A lone tryptophan sits on a helix among methionines and other nonpolar side chains, with an arginine to one side and acidic residues to the other. This largely helical site belongs to a bacterial DUF3806 domain-containing protein, and the binder is a nanobody. All structures and effects here come from computational prediction, and real binding may differ.

The target sequence, possibly one domain of the full protein: MDDQEVKNKIQQMADEAVKRASDNAINLDYTNESVTTVEAILIEMFGDAQDLELTEENYIHMSEVWGAYLGETLIRNLTRGYWDFDEERKAYVVRLNDLSVYFPTEVYQVLKSGLVENVIDLYIDVYNQHSPVPIQL

The starting nanobody: EVQLQASGGGLVQPGGSLRLSCAASGITTPLRAMSWYRQAPGKQREVVATIIFLGFAFYQDSVEGRFTISRDMAKNTVYLQMNSLKPEDTAVYFCNARNYGTTRKAYWGQGTQVTVSS

Folding the sequences together gives this model.
Amino acid sequence: MDDQEVKNKIQQMADEAVKRASDNAINLDYTNESVTTVEAILIEMFGDAQDLELTEENYIHMSEVWGAYLGETLIRNLTRGYWDFDEERKAYVVRLNDLSVYFPTEVYQVLKSGLVENVIDLYIDVYNQHSPVPIQL
Amino acid sequence: EVQLQASGGGLVQPGGSLRLSCAASGITTPLRAMSWYRQAPGKQREVVATIIFLGFAFYQDSVEGRFTISRDMAKNTVYLQMNSLKPEDTAVYFCNARNYGTTRKAYWGQGTQVTVSS
Repeated sequence: MDDQEVKNKIQQMADEAVKRASDNAINLDYTNESVTTVEAILIEMFGDAQDLELTEENYIHMSEVWGAYLGETLIRNLTRGYWDFDEERKAYVVRLNDLSVYFPTEVYQVLKSGLVENVIDLYIDVYNQHSPVPIQL
Repeated sequence: EVQLQASGGGLVQPGGSLRLSCAASGITTPLRAMSWYRQAPGKQREVVATIIFLGFAFYQDSVEGRFTISRDMAKNTVYLQMNSLKPEDTAVYFCNARNYGTTRKAYWGQGTQVTVSS
């Protein structure tokens, strides 16, 4: 995928997250604080998914929607980093200096495990490594 | 006690449309995941469409692009809009709802017959 195609798909998926939330009276505004709202959303989605026979494509779609939002939020608040597509892993990734952060992959893992704090902790750890002012959520 | 009432079935020609409705009553805990299943004669009941939190919708491959699941949270009602109907869509359609929490109980409605025939 070329760089513009990656940017377009990420924006589409992050906007989907915002629209779905807004349609349900939940405000997602690309702030660091909104990451705790995503945590609450993922807890609810894990609960719903546990009793369903969802396909891998279903989990990938959900994980890309929320992963795109989280990575885009990170980039906007750091004002650094860029989206890429890892062809070997078939995954969207945020590149920050020498670090590669696979938010959609991490969301996929927590939607299956229920350990939702893992993706939020990843967000916080990466933000704090690259910002002079740490956040605590 | 939670009760689900499905309606909207009928006889239609191939290429026609139907809209199924399933209203939930007697709710004491939030219903989160709601689904449509179908069962053709001599076959196992199969999931057709599911809607979960924030309106994520999932479809069986054979109906994707033709069927749309939606819901009205205020009315506790789920809908299945069925377009471009084919003879193989002929089945009894059932709605299903699940709560979450300690019980994780599933509730089933009575079926509604959909027949697609010339």

Numbering runs sequentially along each chain, without an antibody scheme. Replacements are always in the binder, and each mutant is built on and compared with the current lead, initially the starting nanobody.

What does F53A do in CDR2? The mutant comes out behind in the prediction. The binder's Phe53 lies against the target's Ile41, Glu44 and Met45, whereas alanine keeps only the backbone hydrogen bond to target Asp48. Losing the ring's packing probably explains the cost, and the lead is unchanged.

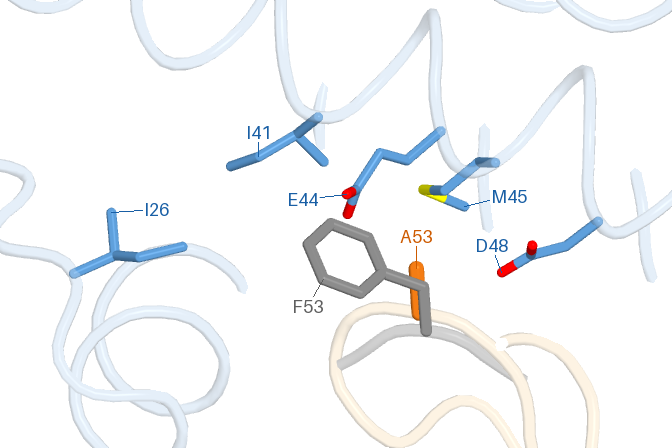
F53A near target Ile41, Glu44, Met45 and Asp48, with the old side chain gray, the new one orange and target residues blue. These views use one predicted model apiece and draw its polar contacts as dashes; the description keeps to bonds found in a majority of the models.

How does G55D, two residues along, fare? Predicted affinity is higher, and this mutant becomes the current lead. Glycine and aspartate make the same backbone hydrogen bond to target Arg20, so no new contact accounts for the gain. A negative charge near that arginine may be favorable, although no salt bridge appears.

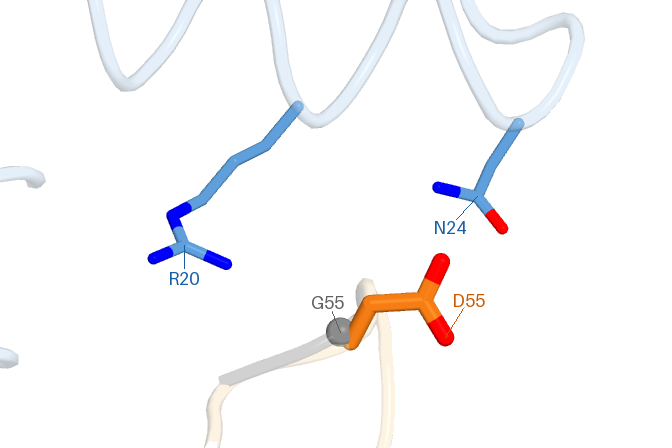
G55D beside target Arg20 and Asn24.

What happens when L54I and F58L are combined in CDR2? The pair is predicted to impair binding severely and is dropped. In the lead, binder Leu54 touches the target's Asn24, Ile41 and Trp66, while binder Phe58 covers the target's Leu54, Asn58 and Met62. The mutant cannot be placed reliably on the target. Both replacements stay hydrophobic, so shape may matter, but this mutant cannot separate their effects.

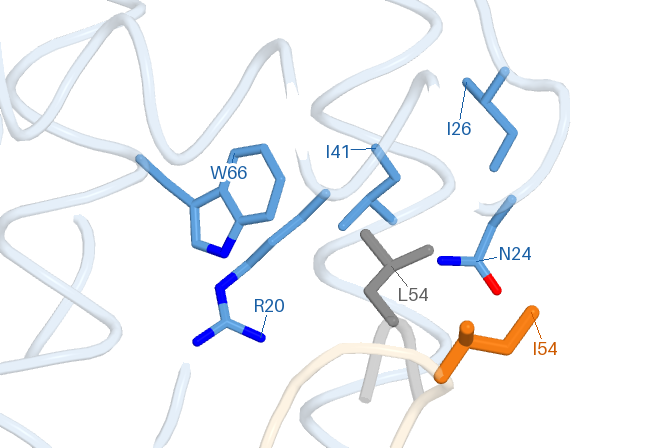
L54I, overlaid on the earlier design's pose, with target Arg20, Asn24, Ile41 and Trp66.

What comes of adding a hydroxyl with F56Y? This is expected to be a weaker binder, so phenylalanine stays. The binder's Phe56 nestles among target Arg20, Met45, His61, Met62, Val65 and Trp66. Tyrosine hydrogen-bonds to Trp66 but gives up packing with His61, Val65 and Trp66. Elsewhere, binder Asp55 gains a hydrogen bond to target Asn24, and binder Phe53 loses target Met45. The new polar contacts apparently do not repay the lost fit.

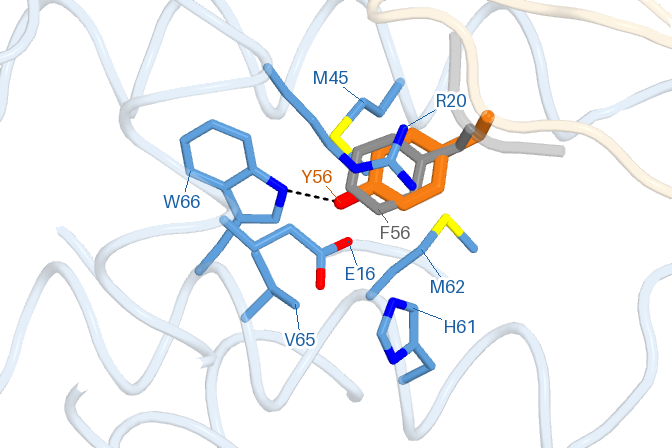
F56Y among target Arg20, Met45, His61, Met62, Val65 and Trp66.

How do T50I and F53W behave together? They are predicted to be roughly neutral and are not kept. Binder position 50 trades target Leu52 for target Glu53 and Leu54. Trp53 reaches target Ile26 but loses Met45 and the backbone bond to Asp48. The binder's Tyr37 and Arg98 add hydrogen bonds to target Glu53 and the Asp51 backbone, respectively. Gains and losses may simply cancel.

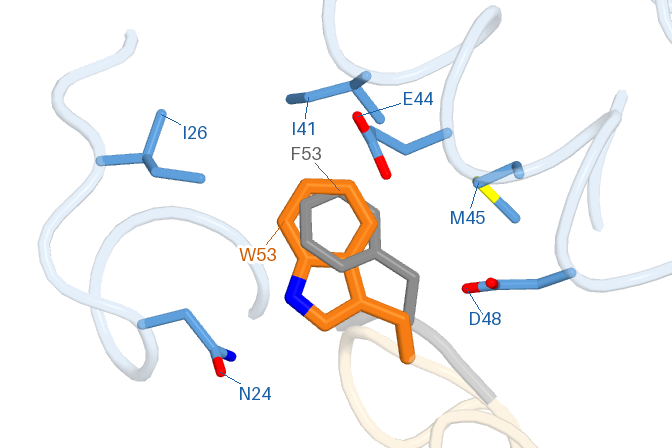
F53W near target Ile26, Ile41, Glu44, Met45 and Asp48.

What does a positive charge do in L54K? Predicted affinity is far lower, and the lead stands. The binder's leucine lies against target Ile41 and Trp66, while the lysine mutant has no dependable modelled pose. A charge is probably hard to accommodate on those nonpolar surfaces, especially beside the target's positive Arg20.

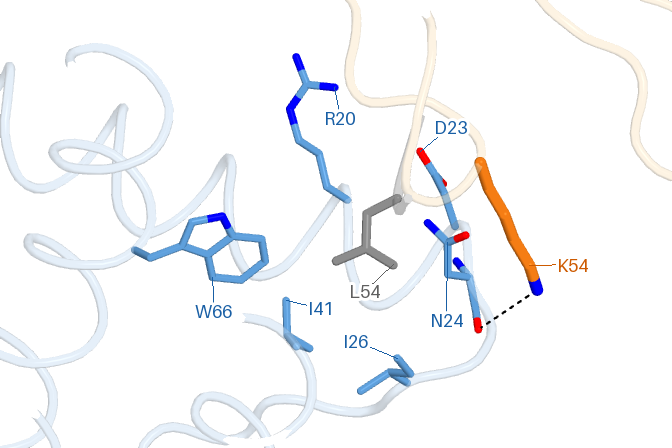
L54K with target Arg20, Asn24, Ile41 and Trp66.

What if R32G in CDR1 accompanies F53A? The pair is predicted to improve binding and becomes the current lead. Binder Arg32 gives up salt bridges to target Glu44 and Asp48, leaving a glycine that only grazes Asp48. Ala53 keeps the Glu44 contact and the backbone bond to Asp48. New contacts join binder Leu54 to target Arg20, binder Asp55 to target Asn24, and binder Tyr100 to target Glu44. Since F53A alone hurt the starting design, the benefit seems to depend on context, perhaps because trimming both side chains lets the loops settle differently.

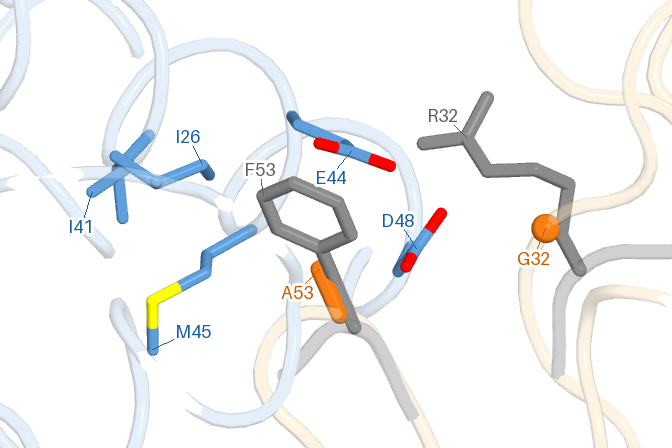
F53A and R32G near target Ile41, Glu44, Met45 and Asp48.

Where does F58I leave the design? It comes out far behind in the prediction and is set aside. The binder's Phe58 spans the target's Leu54, Asn58 and Met62, but isoleucine reaches only Leu54. A shorter, branched side chain seems unable to cover what the flat ring covers.

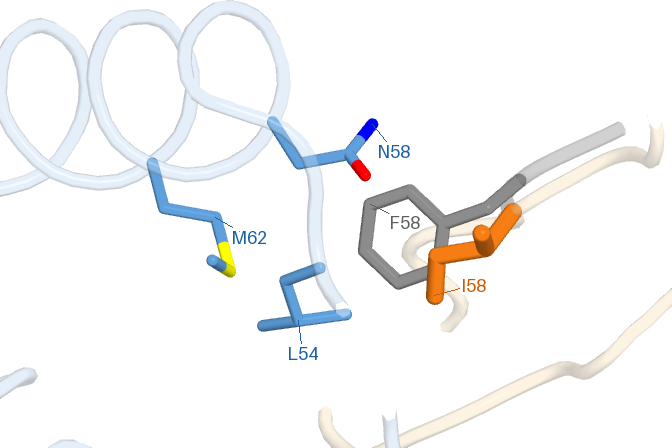
F58I facing target Leu54, Asn58 and Met62.

What is the effect of G32V in CDR1? The replacement is predicted to be deleterious, so glycine remains. Both residues make only glancing contact with target Asp48, which leaves the result unexplained by contacts. Glycine may permit a loop shape that valine disfavors.

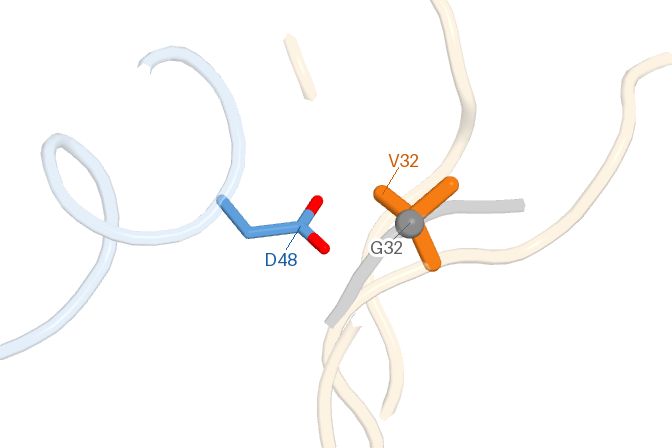
G32V beside target Asp48.

What follows from removing a side chain with F56G? The mutant is expected to be a much weaker binder and is discarded. Glycine has nothing to put in the hollow lined by target Met45, Met62, Val65 and Trp66, and no convincing pose emerges. This suggests that the binder's Phe56 anchors the interface.

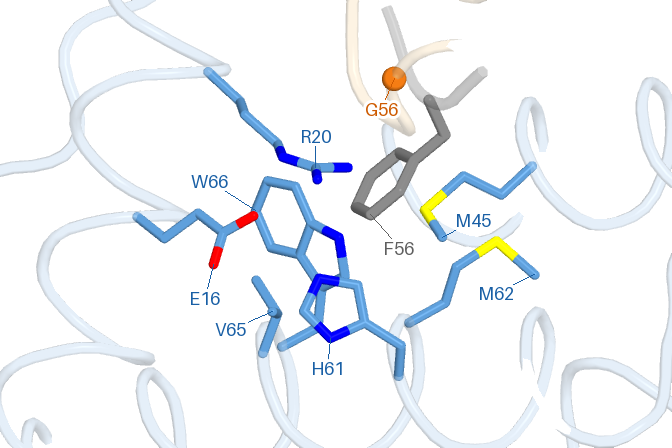
F56G with target Met45, His61, Met62, Val65 and Trp66.

How does Y100K fare in CDR3? It is predicted to be beneficial and becomes the current lead. The binder's Tyr100 merely rests against target Glu44, whereas lysine forms salt bridges with both Glu44 and Asp48. Binder Arg104 also gains packing against target Asp51. A flexible, positive side chain plausibly suits these acids, the same pair that binder Arg32 engaged at the start.

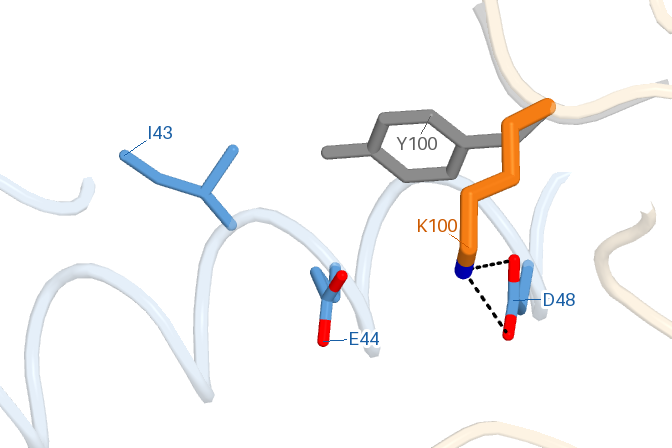
Y100K near target Glu44 and Asp48.

What does L54G do in CDR2? Predicted affinity is lower, and leucine is retained. Glycine preserves the backbone hydrogen bond to target Arg20 but loses the packing against Arg20, Asn24, Ile41 and Trp66. The penalty is milder than with lysine, suggesting that an empty space here is easier to tolerate than a charge.

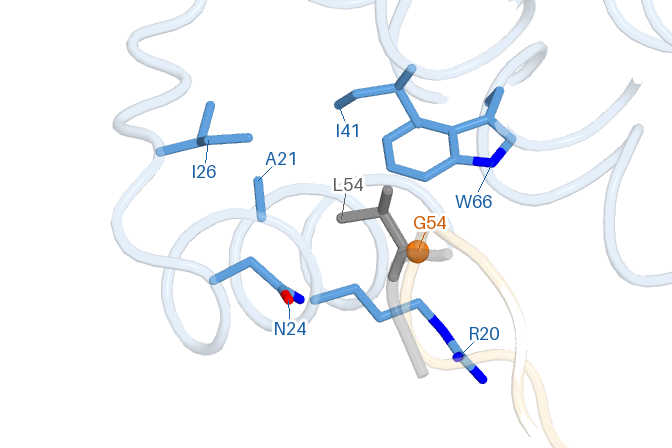
L54G with target Arg20, Asn24, Ile41 and Trp66.

How does the pairing of I52V and F56V perform? It is predicted to be strongly deleterious, and neither is kept. Binder Val52 still touches target Asp48, as isoleucine does, but Val56 retains only Arg20 from the ring's broad footprint. The binder's Leu54 and Asp55 lose hydrogen bonds to target Arg20 and Asn24, and its Arg98 loses packing on target Asp51. Given the F56G result, the missing ring is the likelier cause, though I52V is not tested alone.

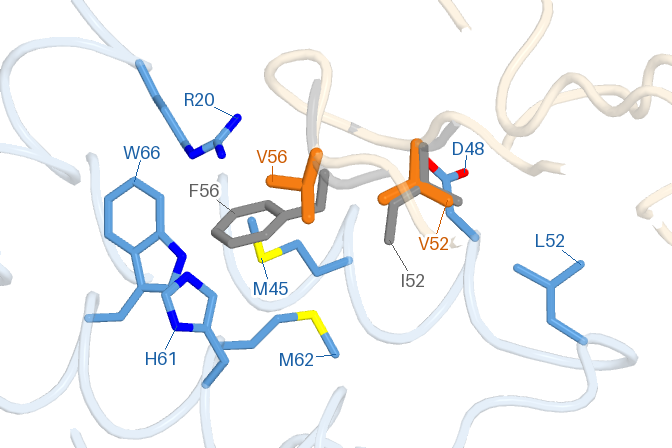
F56V and I52V with target Arg20, Met45, Asp48, Met62 and Trp66.

What about D55E together with F58I? Predicted affinity falls steeply, so the lead holds. Binder Glu55 keeps the backbone bond to target Arg20 but lacks aspartate's hydrogen bond to Asn24, and binder Ile58 misses target Met62. The binder's Arg98 and Arg104 also lose packing against target Asp51. F58I alone already carries a large penalty, so the share due to D55E is unclear.

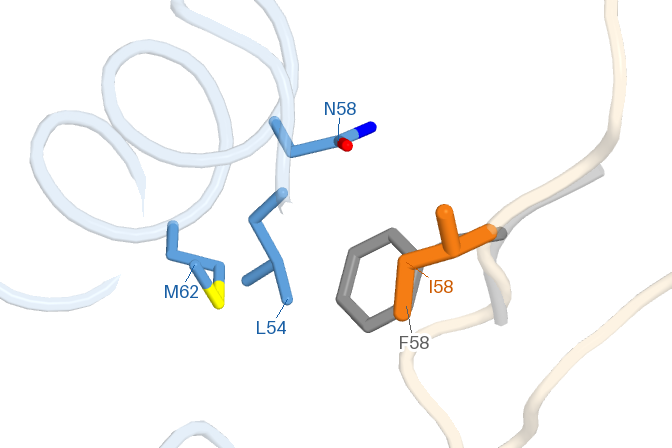
F58I, in the mutant that also carries D55E, facing target Leu54, Asn58 and Met62.

What does a negative charge do in L54D? The prediction puts this mutant far behind, and it is not adopted. Leucine's contacts with target Arg20, Asn24, Ile41 and Trp66 give way to a model with no trustworthy placement. Even with Arg20 nearby, aspartate fares badly, as lysine does, so this spot appears to disfavor charge of either sign.

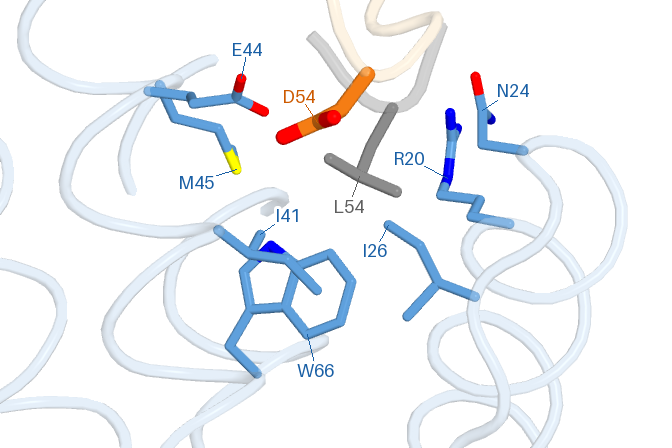
L54D, overlaid on the earlier design's pose, with target Arg20, Asn24, Ile41 and Trp66.

How does F58L perform by itself? It is predicted to impair binding, and phenylalanine stays. The new leucine keeps contact with the target's Leu54 and Asn58 but loses Met62. Both aliphatic residues tried here miss that methionine, which points to the ring's reach as its advantage. The milder loss also hints that L54I contributed to the earlier pair's large drop, although the lead has since changed.

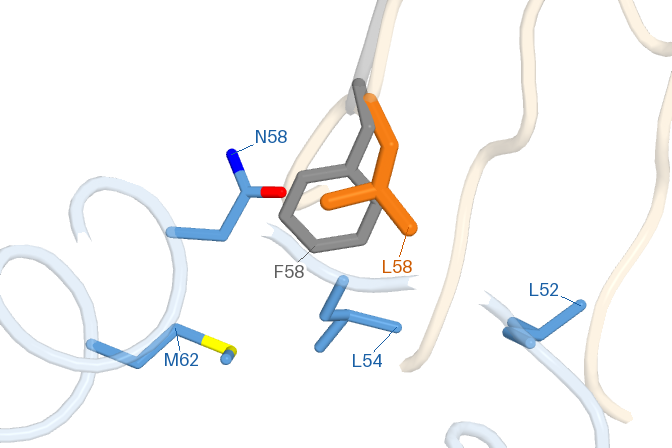
F58L near target Leu52, Leu54, Asn58 and Met62.

What does A33K bring to CDR1? A weaker binder is expected, so the lead is unchanged. Alanine scarcely meets target Asp48, while lysine packs against it, hydrogen-bonds to its backbone and forms a salt bridge with Asp51. Binder Phe58 and Arg104 gain contacts too. However, binder Lys100 loses its bridge to target Asp48, and the binder's Ala53 and Arg98 lose packing on target Met45 and Asp51. The added lysine may compete with residues that already serve these acids.

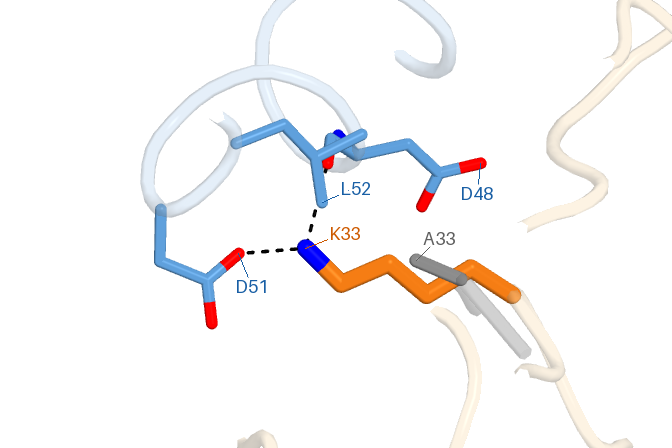
A33K near target Asp48, Asp51 and Leu52.

What results from I52H in CDR2? The mutant is predicted to bind much more weakly and is not carried forward. Histidine keeps isoleucine's contact with target Asp48 and adds target Leu52. Yet binder Lys100 loses its salt bridge to Asp48, and binder Arg104 loses both its packing on target Gln50 and its bridge to Asp51. The ring may disturb how CDR3 meets the acidic patch.

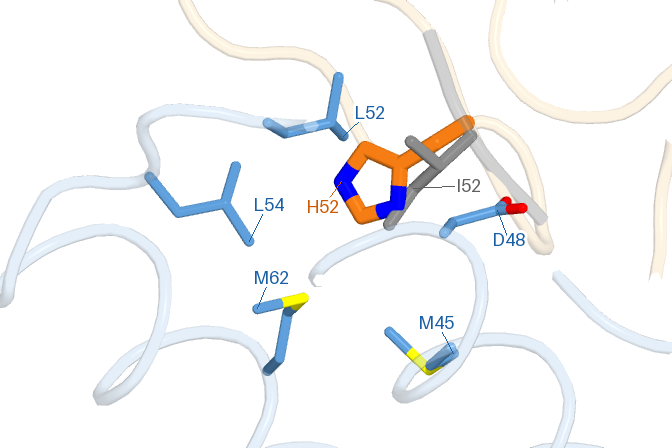
I52H with target Met45, Asp48, Leu52, Leu54 and Met62.

The best design overall carries R32G, F53A, G55D and Y100K. It comes out far ahead of the starting nanobody in the prediction, with a confidently modelled interface.

Its sequence: EVQLQASGGGLVQPGGSLRLSCAASGITTPLGAMSWYRQAPGKQREVVATIIALDFAFYQDSVEGRFTISRDMAKNTVYLQMNSLKPEDTAVYFCNARNKGTTRKAYWGQGTQVTVSS

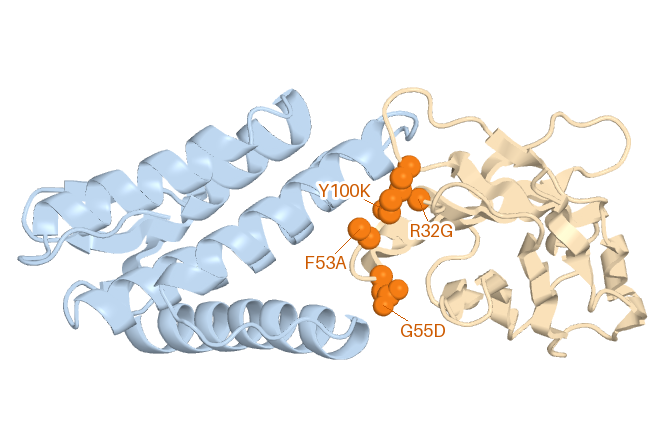
The final complex, with the target pale blue, the binder pale orange and side chains that differ from the start as orange spheres.

For this target, the predictions favor a hydrophobic CDR2 centered on three binder residues: Phe56 in the hollow by target Met45, Met62, Val65 and Trp66; Leu54 against target Ile41 and Trp66; and Phe58 across target Leu54, Asn58 and Met62. Beside them, binder Asp55 suits target Arg20 and Asn24. The acidic side of the site is best met by positive CDR3 residues, with binder Lys100 pairing with target Glu44 and Asp48, and binder Arg98 and Arg104 with target Asp51. Small residues at binder positions 32 and 53 are favored as a pair.

The predictions disfavor charge or glycine at binder position 54, a smaller side chain at 56 or 58, a hydroxyl on the ring at 56, histidine at 52, valine at 32 and lysine at 33. Added contacts are worth weighing against those they displace elsewhere in the interface.